The surface this nanobody covers on its target, a tRNA adenosine deaminase from Actinomycetes, is a patch of helices and loops where hydrophobic side chains lie beside acidic ones. Every structure and binding outcome here is computed from a modelled interface, not measured.

Target: MTVLDHGDDDSGDFAAIAYREEEYWDVDLLPVTLTHDLKGLIHALRQQPSISGSLGLVSVGDDFFIIVRVYGEDVSLFLSDVTASVDWQVARDVLDYLDIDQPDDDDLDQVLPAGDLSIVADLGLDEMELGALAGDLDLYPDEVLASVSERLGFAQSFQRVLDGMG

Starting nanobody: EVQLVESGGGLVQPGGSLTLSCAASGFTVSDANSAWYRQAPGKKRELVAGINRDGSTKYADSVKGRFTISRDNAKNSVYLQMNSLRAEDTAVYYCAALRYLDNGLISKLYWGQGTLVTVSS

Computed backbone of the complex, before any changes:
């Protein structure tokens, strides 16, 4: 299950692209700098043609993940935890992109995802399932993305890419 | 205040049946996606069955044909009918509801406290 060392935030961050030309998915790593650069990530995804759009999968430390989906001019975003925007500019950039004010939620006991919970529902992981994965405090962000890859059908390629990070 | 209260758990022999109930308050159950999850000792919590706002359903492969999820909007409740129970169905079962807030831009997932199902000879 666990692919990355969860005791070192910088060594565990990644951005990956998943795309499909016909029935089969391909997964590649993107430059790790794109974990901090939402506009650059969207641009990179837009450059890759993909049936139903290309997916950006971002994992930041033990803290949060982002899913981006780009199909032509259409951009969909999902942020696993809005409270990440307190410490992480990329998470704030997601909220800004969605025109969401940061919630004042000091008494909230649960993770609140933002954005399109249906972002991959047509690909086999519906809103309830993604919401439950995002809210599962026993899972690290990369483990959640691994579960997403399994449900969408690219677990092997995703694991191979993460194994190559060394 | 939003609450989900599960009931109907208990001890049952293999091959038996149970009906779990989840009473929702603080929101209208038909406006949310609802699901049952379960967690056995030492295992990760897993989806058992879900029912979406539009009424569509889904099931884990391990329970297909044996379990049925349903929703009663008049009682603001969700049910899980469990038939042909097996020892591996032993777990704490949790009701979950996903509510959409702020025109769907924010969502919130609520959990009940769980009800224990034990399948034992």
């Amino acid at each position: 299950m666990t692919v990355l060392d969860h005791g070192d935030d910088d060594s565990g961050d990644f951005a990956a692209i998943a795309y499909r030309e016909e029935e089969y998915w391909d997964v590649d790593l993107l430059p790790v700098t794109l974990t901090h650069d939402l506009k650059g990530l969207i641009h990179a995804l837009r450059q890759q043609p993909s049936i139903s759009g290309s997916l950006g999968l971002v994992s930041v430390g033990d803290d949060f993940f982002i899913i981006v989906r780009v199909y032509g001019e259409d951009v969909s975003l999902f942020l696993s935890d809005v409270t990440a925007s307190v410490d992480w500019q990329v998470a704030r950039d997601v909220l800004d992109y969605l025109d969401i004010d940061q919630p004042d939620d000091d008494d909230l006991d649960q993770v609140l995802p933002a954005g399109d919970l249906s972002i991959v529902a047509d690909l086999g992981l519906d809103e309830m399932e993604l919401g439950a994965l995002a809210g599962d405090l026993d899972l690290y962000p990369d483990e959640v993305l691994a579960s997403v890859s399994e449900r969408l059908g690219f677990a092997q390629s995703f694991q191979r890419v993460l194994d190559g990070m060394g | 205040e939003v609450q989900l209260v599960e009931s109907g758990g208990g001890l049952v022999q293999p091959g038996g049946s149970l009906t779990l109930s989840c009473a929702a308050s603080g929101f209208t159950v038909s406006d949310a996606n609802s699901a049952w999850y379960r967690q056995a000792p030492g295992k990760k919590r897993e989806l058992v069955a879900g029912i979406n706002r539009d009424g569509s359903t889904k099931y884990a492969d391990s329970v297909k044909g044996r379990f049925t999820i349903s929703r009663d909007n008049a009682k603001n409740s969700v049910y899980l009918q469990m038939n042909s129970l097996r020892a591996e169905d032993t777990a704490v079962y949790y009701c979950a509801a996903l509510r959409y807030l702020d025109n769907g831009l924010i969502s919130k997932l609520y959990w009940g406290q769980g009800t224990l199902v034990t399948v034992s000879s």

Numbering runs sequentially along each chain, not by an antibody scheme. At the start, the binder's Ala35, Leu98 and Leu109 gather around target Met128, and its Lys58 forms a salt bridge with target Glu129. In its CDR3 loop, Leu105 and Ile106 rest on target Ile100. Each design makes substitutions in the parent, the best binder predicted so far.

## Design 1: N33D

Q: Does N33D retain, exceed or fall short of the parent's predicted binding?

A: It roughly retains it, and the parent stays. In CDR1, Asn33 only grazes target Glu127 and Met128. Aspartate packs against the methionine but brings its negative charge near the glutamate, so the two effects may cancel.

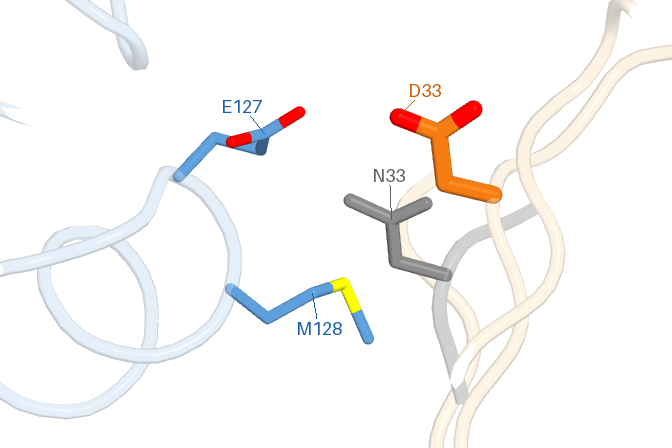
N33D beside target Glu127 and Met128, with the old side chain gray, the new one orange and target residues blue. In every panel, a dashed line is a polar contact in that particular model; a bond that most other predictions lack is treated as absent in the text.

## Design 2: A96K+K108L

Q: Suppose we claim that A96K+K108L is a better predicted binder than the parent. Do you agree?

A: You should disagree; it is predicted to bind worse. In the parent's CDR3, Ala96 brushes target Met128 and Lys108 lies against target Leu112. The variant has no reliable pose, so contacts cannot tell us which substitution hurts.

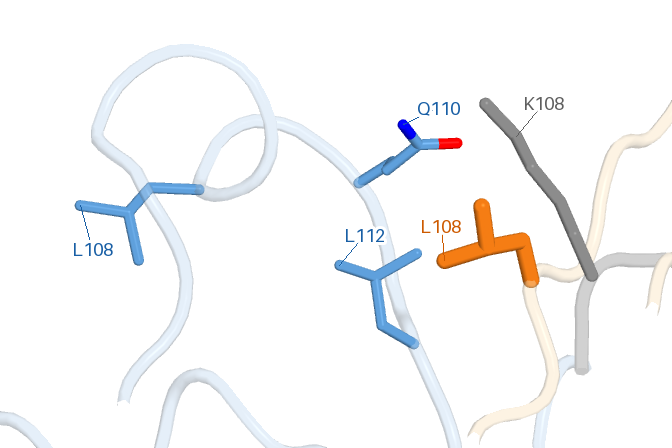
The binder's K108L with target Leu108, Gln110 and Leu112.

## Design 3: I106P

Q: Is any binding penalty predicted for I106P?

A: Yes, there is a penalty. Ile106 in CDR3 packs against target Ile100, and the proline variant cannot be placed with confidence. Proline restricts the backbone and lacks an amide hydrogen, which may disturb the loop's fit.

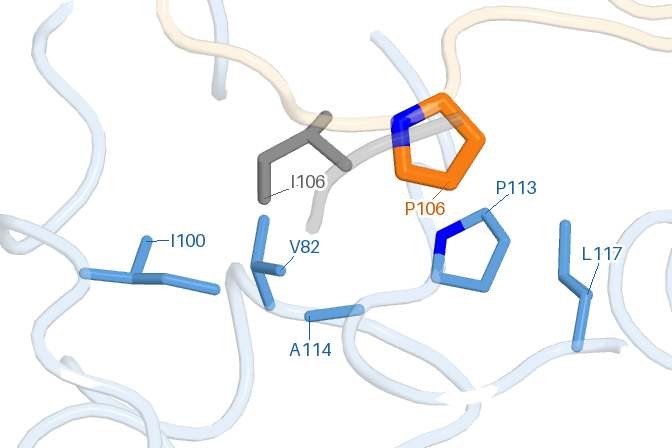
I106P among target Val82, Ile100, Pro113, Ala114 and Leu117.

## Design 4: S107G+K108N

Q: With S107G+K108N, would the modelled binder hold the target more firmly?

A: No, about as firmly as before, so neither substitution is kept. Gly107, like the serine, makes only glancing contact, and Asn108 loosens the lysine's packing on target Leu112. Binder Leu105 loses its backbone hydrogen bond to target Gly115, while binder Ile106 leaves target Ile100 for target Pro113 and Leu117, bonding to the proline's backbone. This looks like an even trade.

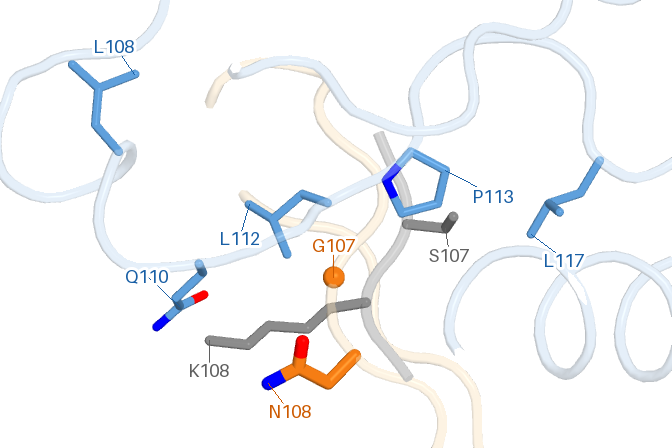
S107G+K108N near target Gln110, Leu112, Pro113 and Leu117.

## Design 5: I106Y+S107L

Q: Frankly, is I106Y+S107L bad news for binding?

A: Yes, predicted binding suffers. The parent's Ile106 meets target Ile100, and its Ser107 skims target Leu112, Pro113 and Leu117. Enlarging both neighbours may crowd CDR3, but without a dependable pose that remains a guess.

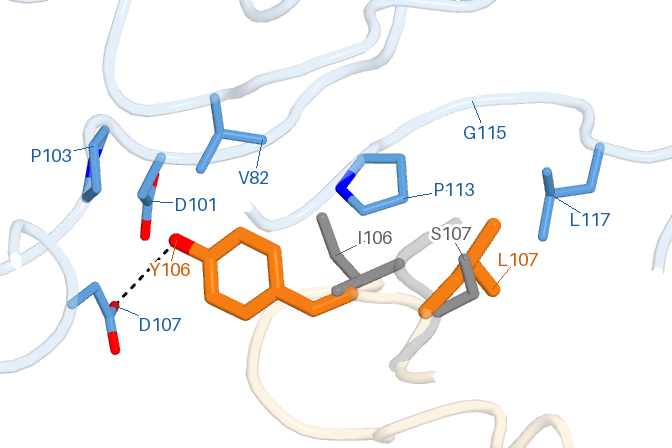
I106Y+S107L with target residues including Val82, Pro113, Gly115 and Leu117.

## Design 6: S34R+S107K

Q: Is S34R+S107K predicted to match, exceed or fall short of the parent?

A: It falls short. Both serines touch lightly, Ser34 in CDR1 at target Met128 and Ser107 in CDR3 around target Pro113. Long, charged side chains may suit these hydrophobic surroundings poorly, though the modelled complex is too uncertain to show it.

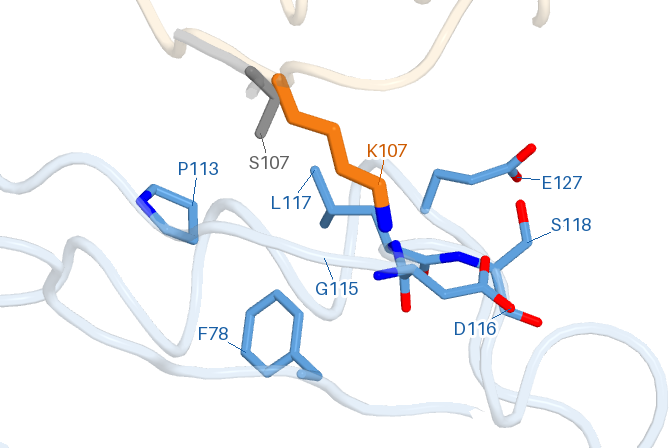
S107K, laid onto the parent's pose, near target Pro113, Gly115, Asp116 and Leu117.

## Design 7: D102G+I106W

Q: The claim is that D102G+I106W binds better than the parent. Agree or disagree?

A: Agree: it is predicted to bind far better, and it becomes the parent. The pose shifts. Where Ile106 rests on target Ile100, Trp106 packs against target Pro113 and Leu117, pairs its backbone with target Leu112 and Pro113, and hydrogen bonds to the backbone of target Gly115. Binder Gly104 takes over from Leu105 the backbone bond to that glycine, and binder Leu101 and Leu105 reach target Val111.

Tryptophan's broad ring and hydrogen bond donor plausibly suit a patch of hydrophobic side chains and exposed backbone. Position 102 makes no steady contact before or after, yet glycine could help the loop bend, so the credit belongs to the pair.

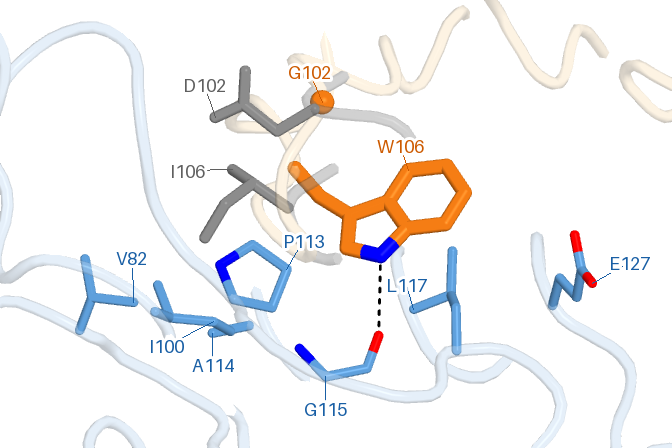
D102G+I106W with target residues including Ile100, Pro113, Gly115 and Leu117.

## Design 8: N52D+S107E

Q: Does N52D+S107E carry a predicted binding penalty?

A: Yes, it does. In CDR2, Asn52 grazes target Glu127, and aspartate puts a like charge beside it. Glu107 touches only lightly, as the serine does, but binder Trp106 loses its backbone bond to target Leu112, and the packing on target Val111 disappears. Repulsion and a disturbed CDR3 may outweigh the gains, which include a salt bridge from binder Lys58 to target Glu127.

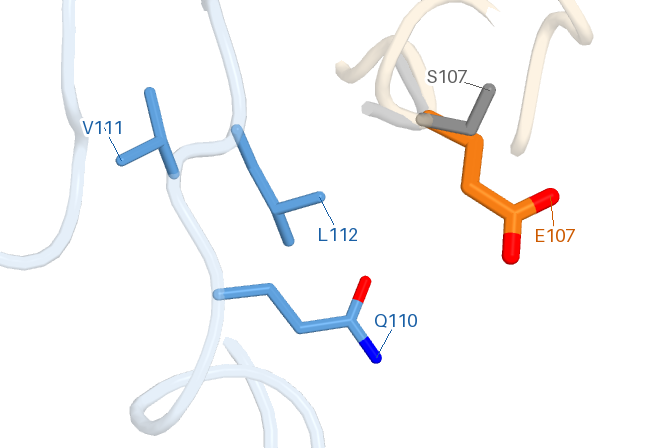
S107E beside target Gln110, Val111 and Leu112.

## Design 9: N33D

Q: Would the current parent be expected to grip more firmly with N33D?

A: No, about as firmly, and the parent is unchanged. Here Asn33 hydrogen bonds to target Glu127 and packs against target Met128. Aspartate gives up both and sits near a like charge, but binder Leu109 regains contact with the methionine, perhaps compensating.

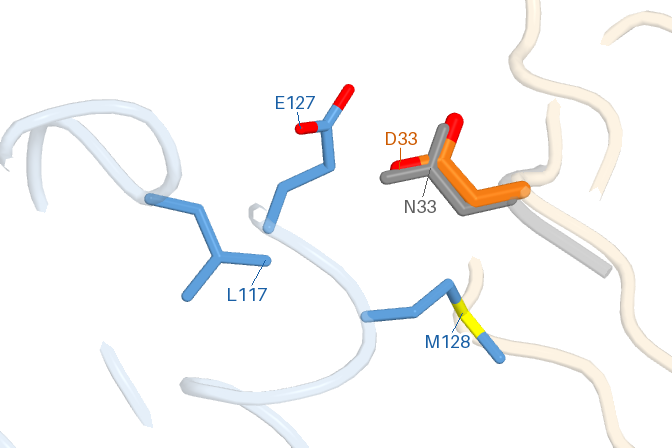
N33D with target Leu117, Glu127 and Met128.

## Design 10: W106Q+Y110N

Q: Does W106Q+Y110N spell trouble for binding?

A: Yes, predicted binding suffers greatly, and no trustworthy pose emerges. Binder Tyr110 hardly reaches target Gln110, whereas binder Trp106 lies against target Pro113 and Leu117. Losing the tryptophan ring is the likelier cause, although the substitutions are not tested separately.

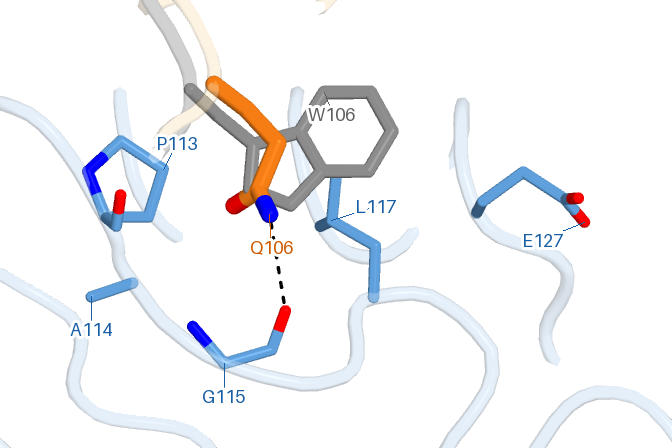
W106Q among target Pro113, Ala114, Gly115, Leu117 and Glu127.

## Design 11: L101I+G104N

Q: Does L101I+G104N keep, surpass or fall below the parent's computed binding?

A: It falls far below. In the parent's CDR3, Leu101 contacts target Val111, and Gly104 bonds backbone to backbone with target Gly115. That bond may need a conformation that glycine adopts easily, but the variant's placement is uncertain and the isoleucine could also be responsible.

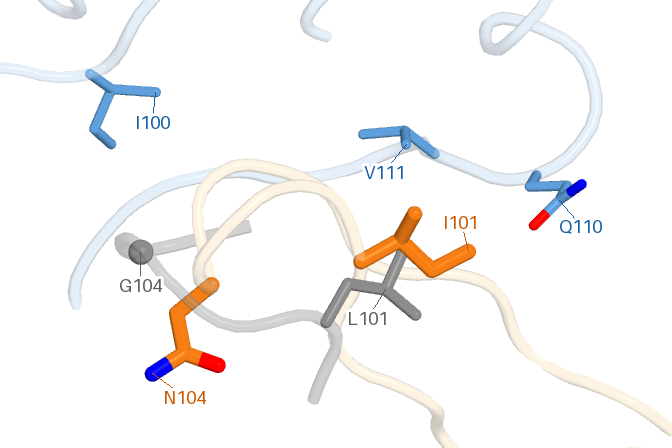
L101I+G104N, laid onto the parent's pose, with target Ile100, Gln110 and Val111.

## Design 12: K108Q

Q: Someone says K108Q improves on the parent. Do you agree?

A: Disagree; predicted binding is about equal, and Lys108 stays. The lysine packs against target Leu112 and shares a backbone bond with target Gln110, while glutamine merely brushes the leucine. Elsewhere, contacts with target Val111 and Glu127 are lost and one with target Met128 is gained. The contacts do not explain why this costs so little.

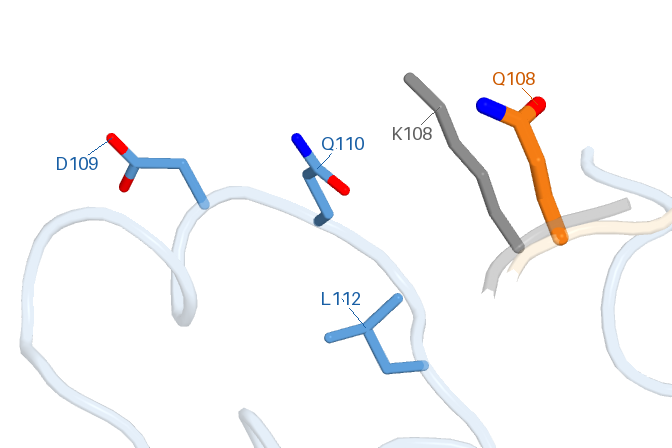
K108Q beside target Asp109, Gln110 and Leu112.

## Design 13: S107V

Q: Should we expect any binding penalty from S107V?

A: Yes, a large one is predicted. Binder Ser107 lightly touches the target from Gln110 to Pro113, and the valine variant finds no convincing pose. Valine branches next to the backbone and may crowd this close approach. That fits the other designs: the one with glycine here holds level, while those with leucine, lysine or glutamate lose ground, though each has a second substitution.

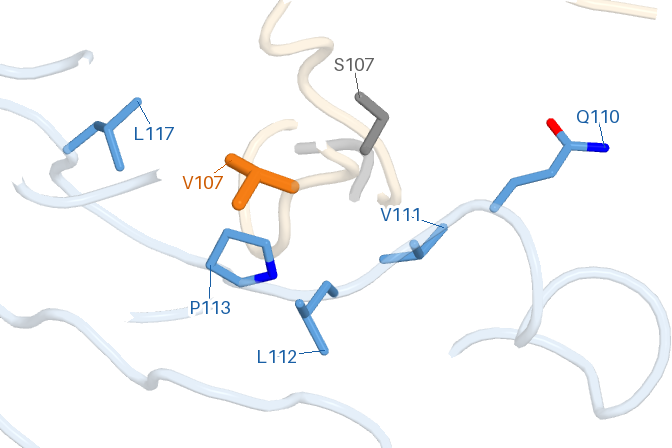
S107V with target Gln110, Val111, Leu112, Pro113 and Leu117.

## Design 14: L101I+L109F

Q: Given L101I+L109F, would the modelled binder hold on more firmly?

A: Yes, more firmly, and both CDR3 substitutions pass into the new parent. Ile101 meets target Val111 just as leucine does. Leu109 reaches only target Ala132, whereas Phe109 spans target Met128, Gly131 and Ala132. Glycine and alanine leave a low spot on a helix, which a flat ring can plausibly cover.

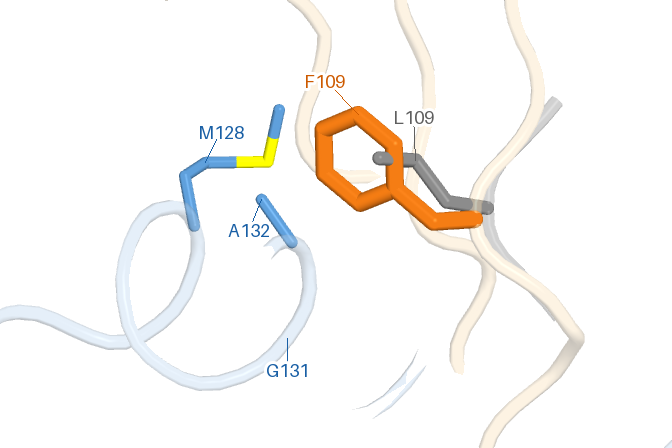
L109F against target Met128, Gly131 and Ala132.

## Design 15: N103M

Q: Plainly put, is N103M bad news?

A: Yes, predicted binding weakens. Asn103 in CDR3 packs against target Ile100, while methionine scarcely touches it, despite being more hydrophobic. Binder Lys58 also comes near the like charge of target Arg151. Either change may contribute.

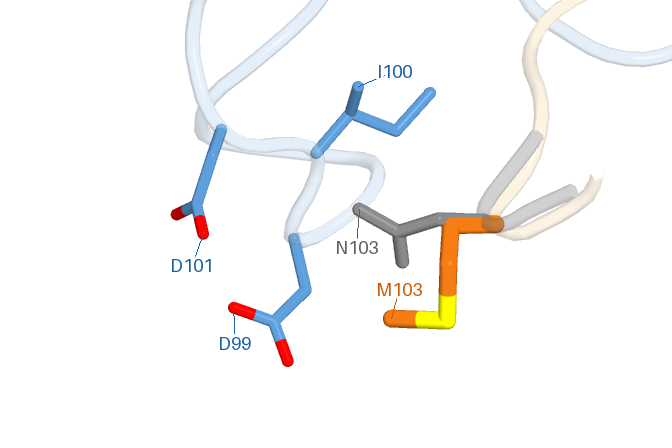
N103M near target Asp99, Ile100 and Asp101.

## Design 16: W106I+K108R

Q: Does W106I+K108R retain, exceed or fall short of the parent's modelled binding?

A: It falls short. Ile106 returns to target Ile100, giving up tryptophan's packing and hydrogen bonds around target Pro113. Arg108 trades lysine's bonds to the backbone of target Asp109 and Gln110 for a new hydrogen bond to that glutamine, with packing on it and target Leu112. Binder Leu105 and Ser107 form replacement backbone bonds, but apparently too little is recovered.

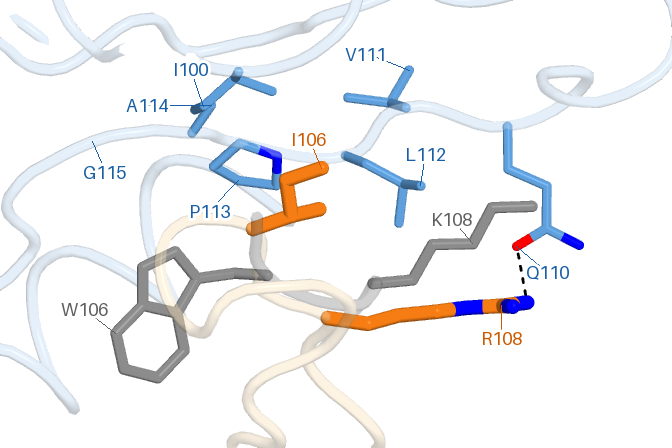
W106I+K108R with target Ile100 and the target stretch from Gln110 to Gly115.

## Design 17: F109L

Q: Consider the claim that F109L beats the parent. Agree or disagree?

A: Disagree; it is predicted to bind far worse. Leucine keeps target Ala132 but loses target Met128 and Gly131, and binder Ile101 slips off target Val111. This reversal isolates position 109, indicating that phenylalanine drives the gain in design 14 and that L101I alone does not supply it.

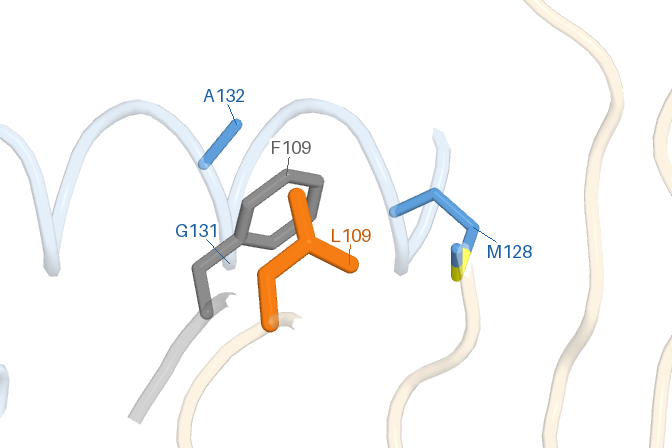
F109L against target Met128, Gly131 and Ala132.

## Design 18: N33D

Q: On this parent, is there any binding penalty from N33D?

A: None; the prediction is a bonus, and the substitution is kept. Asp33 loses asparagine's hydrogen bond to target Glu127 and sits near its charge, yet packs against both it and target Met128. Binder Arg53 now forms a salt bridge with that glutamate, and binder Trp106 packs against it too. The arginine may offset the repulsion. Since N33D is neutral on both earlier parents, its benefit appears to depend on the surrounding interface.

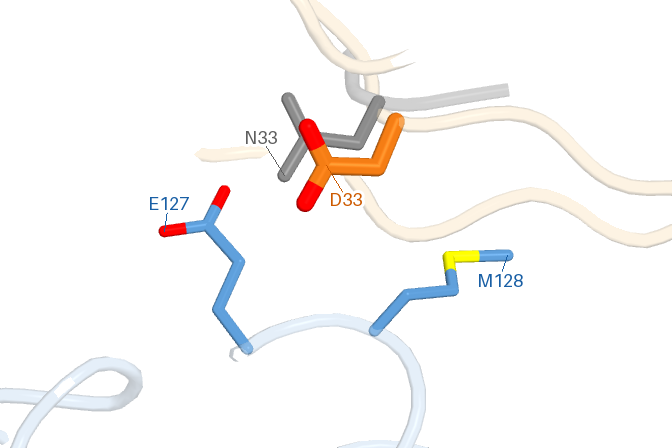
N33D beside target Glu127 and Met128.

## What the target wants

The best design overall is design 18, which carries N33D+L101I+D102G+I106W+L109F. It is predicted to bind far better than the start, and its interface is modelled with confidence.

Final nanobody: EVQLVESGGGLVQPGGSLTLSCAASGFTVSDADSAWYRQAPGKKRELVAGINRDGSTKYADSVKGRFTISRDNAKNSVYLQMNSLRAEDTAVYYCAALRYIGNGLWSKFYWGQGTLVTVSS

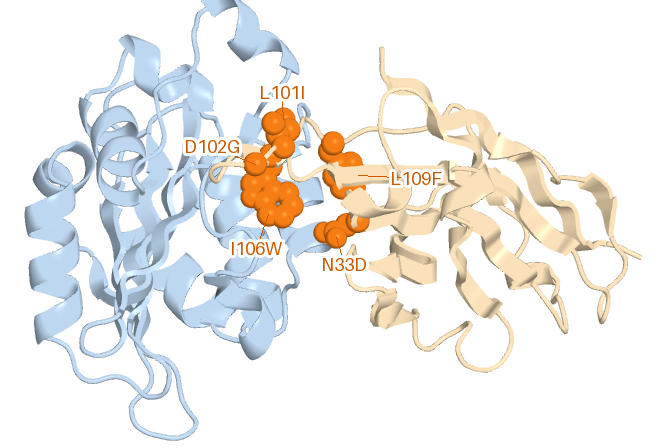
The whole final complex, with the target pale blue, the binder pale orange and side chains that differ from the start as orange spheres.

The predictions favor two aromatic anchors in CDR3. Tryptophan at 106, introduced together with Gly102, covers target Pro113 and Leu117 and hydrogen bonds to the nearby target backbone. Phenylalanine at 109 covers the helix at target Met128, Gly131 and Ala132. The binder's Ala35, Leu98, Ile101 and Leu105 supply hydrophobic packing around them.

They also favor keeping the binder's Ser107 small, its Asn103 against target Ile100, and probably its Gly104 for the backbone bond to target Gly115. Binder position 108 is more forgiving, accepting glutamine in place of lysine. At the acidic edge, the favored design pairs binder Arg53 with target Glu127, and binder Lys58 with target Asp126 and Glu129.

The predictions argue against replacing either anchor with a smaller side chain, putting proline at 106, or adding bulk at 107. A negative charge near target Glu127 calls for care: it helps only in the design where an arginine also bridges to that glutamate.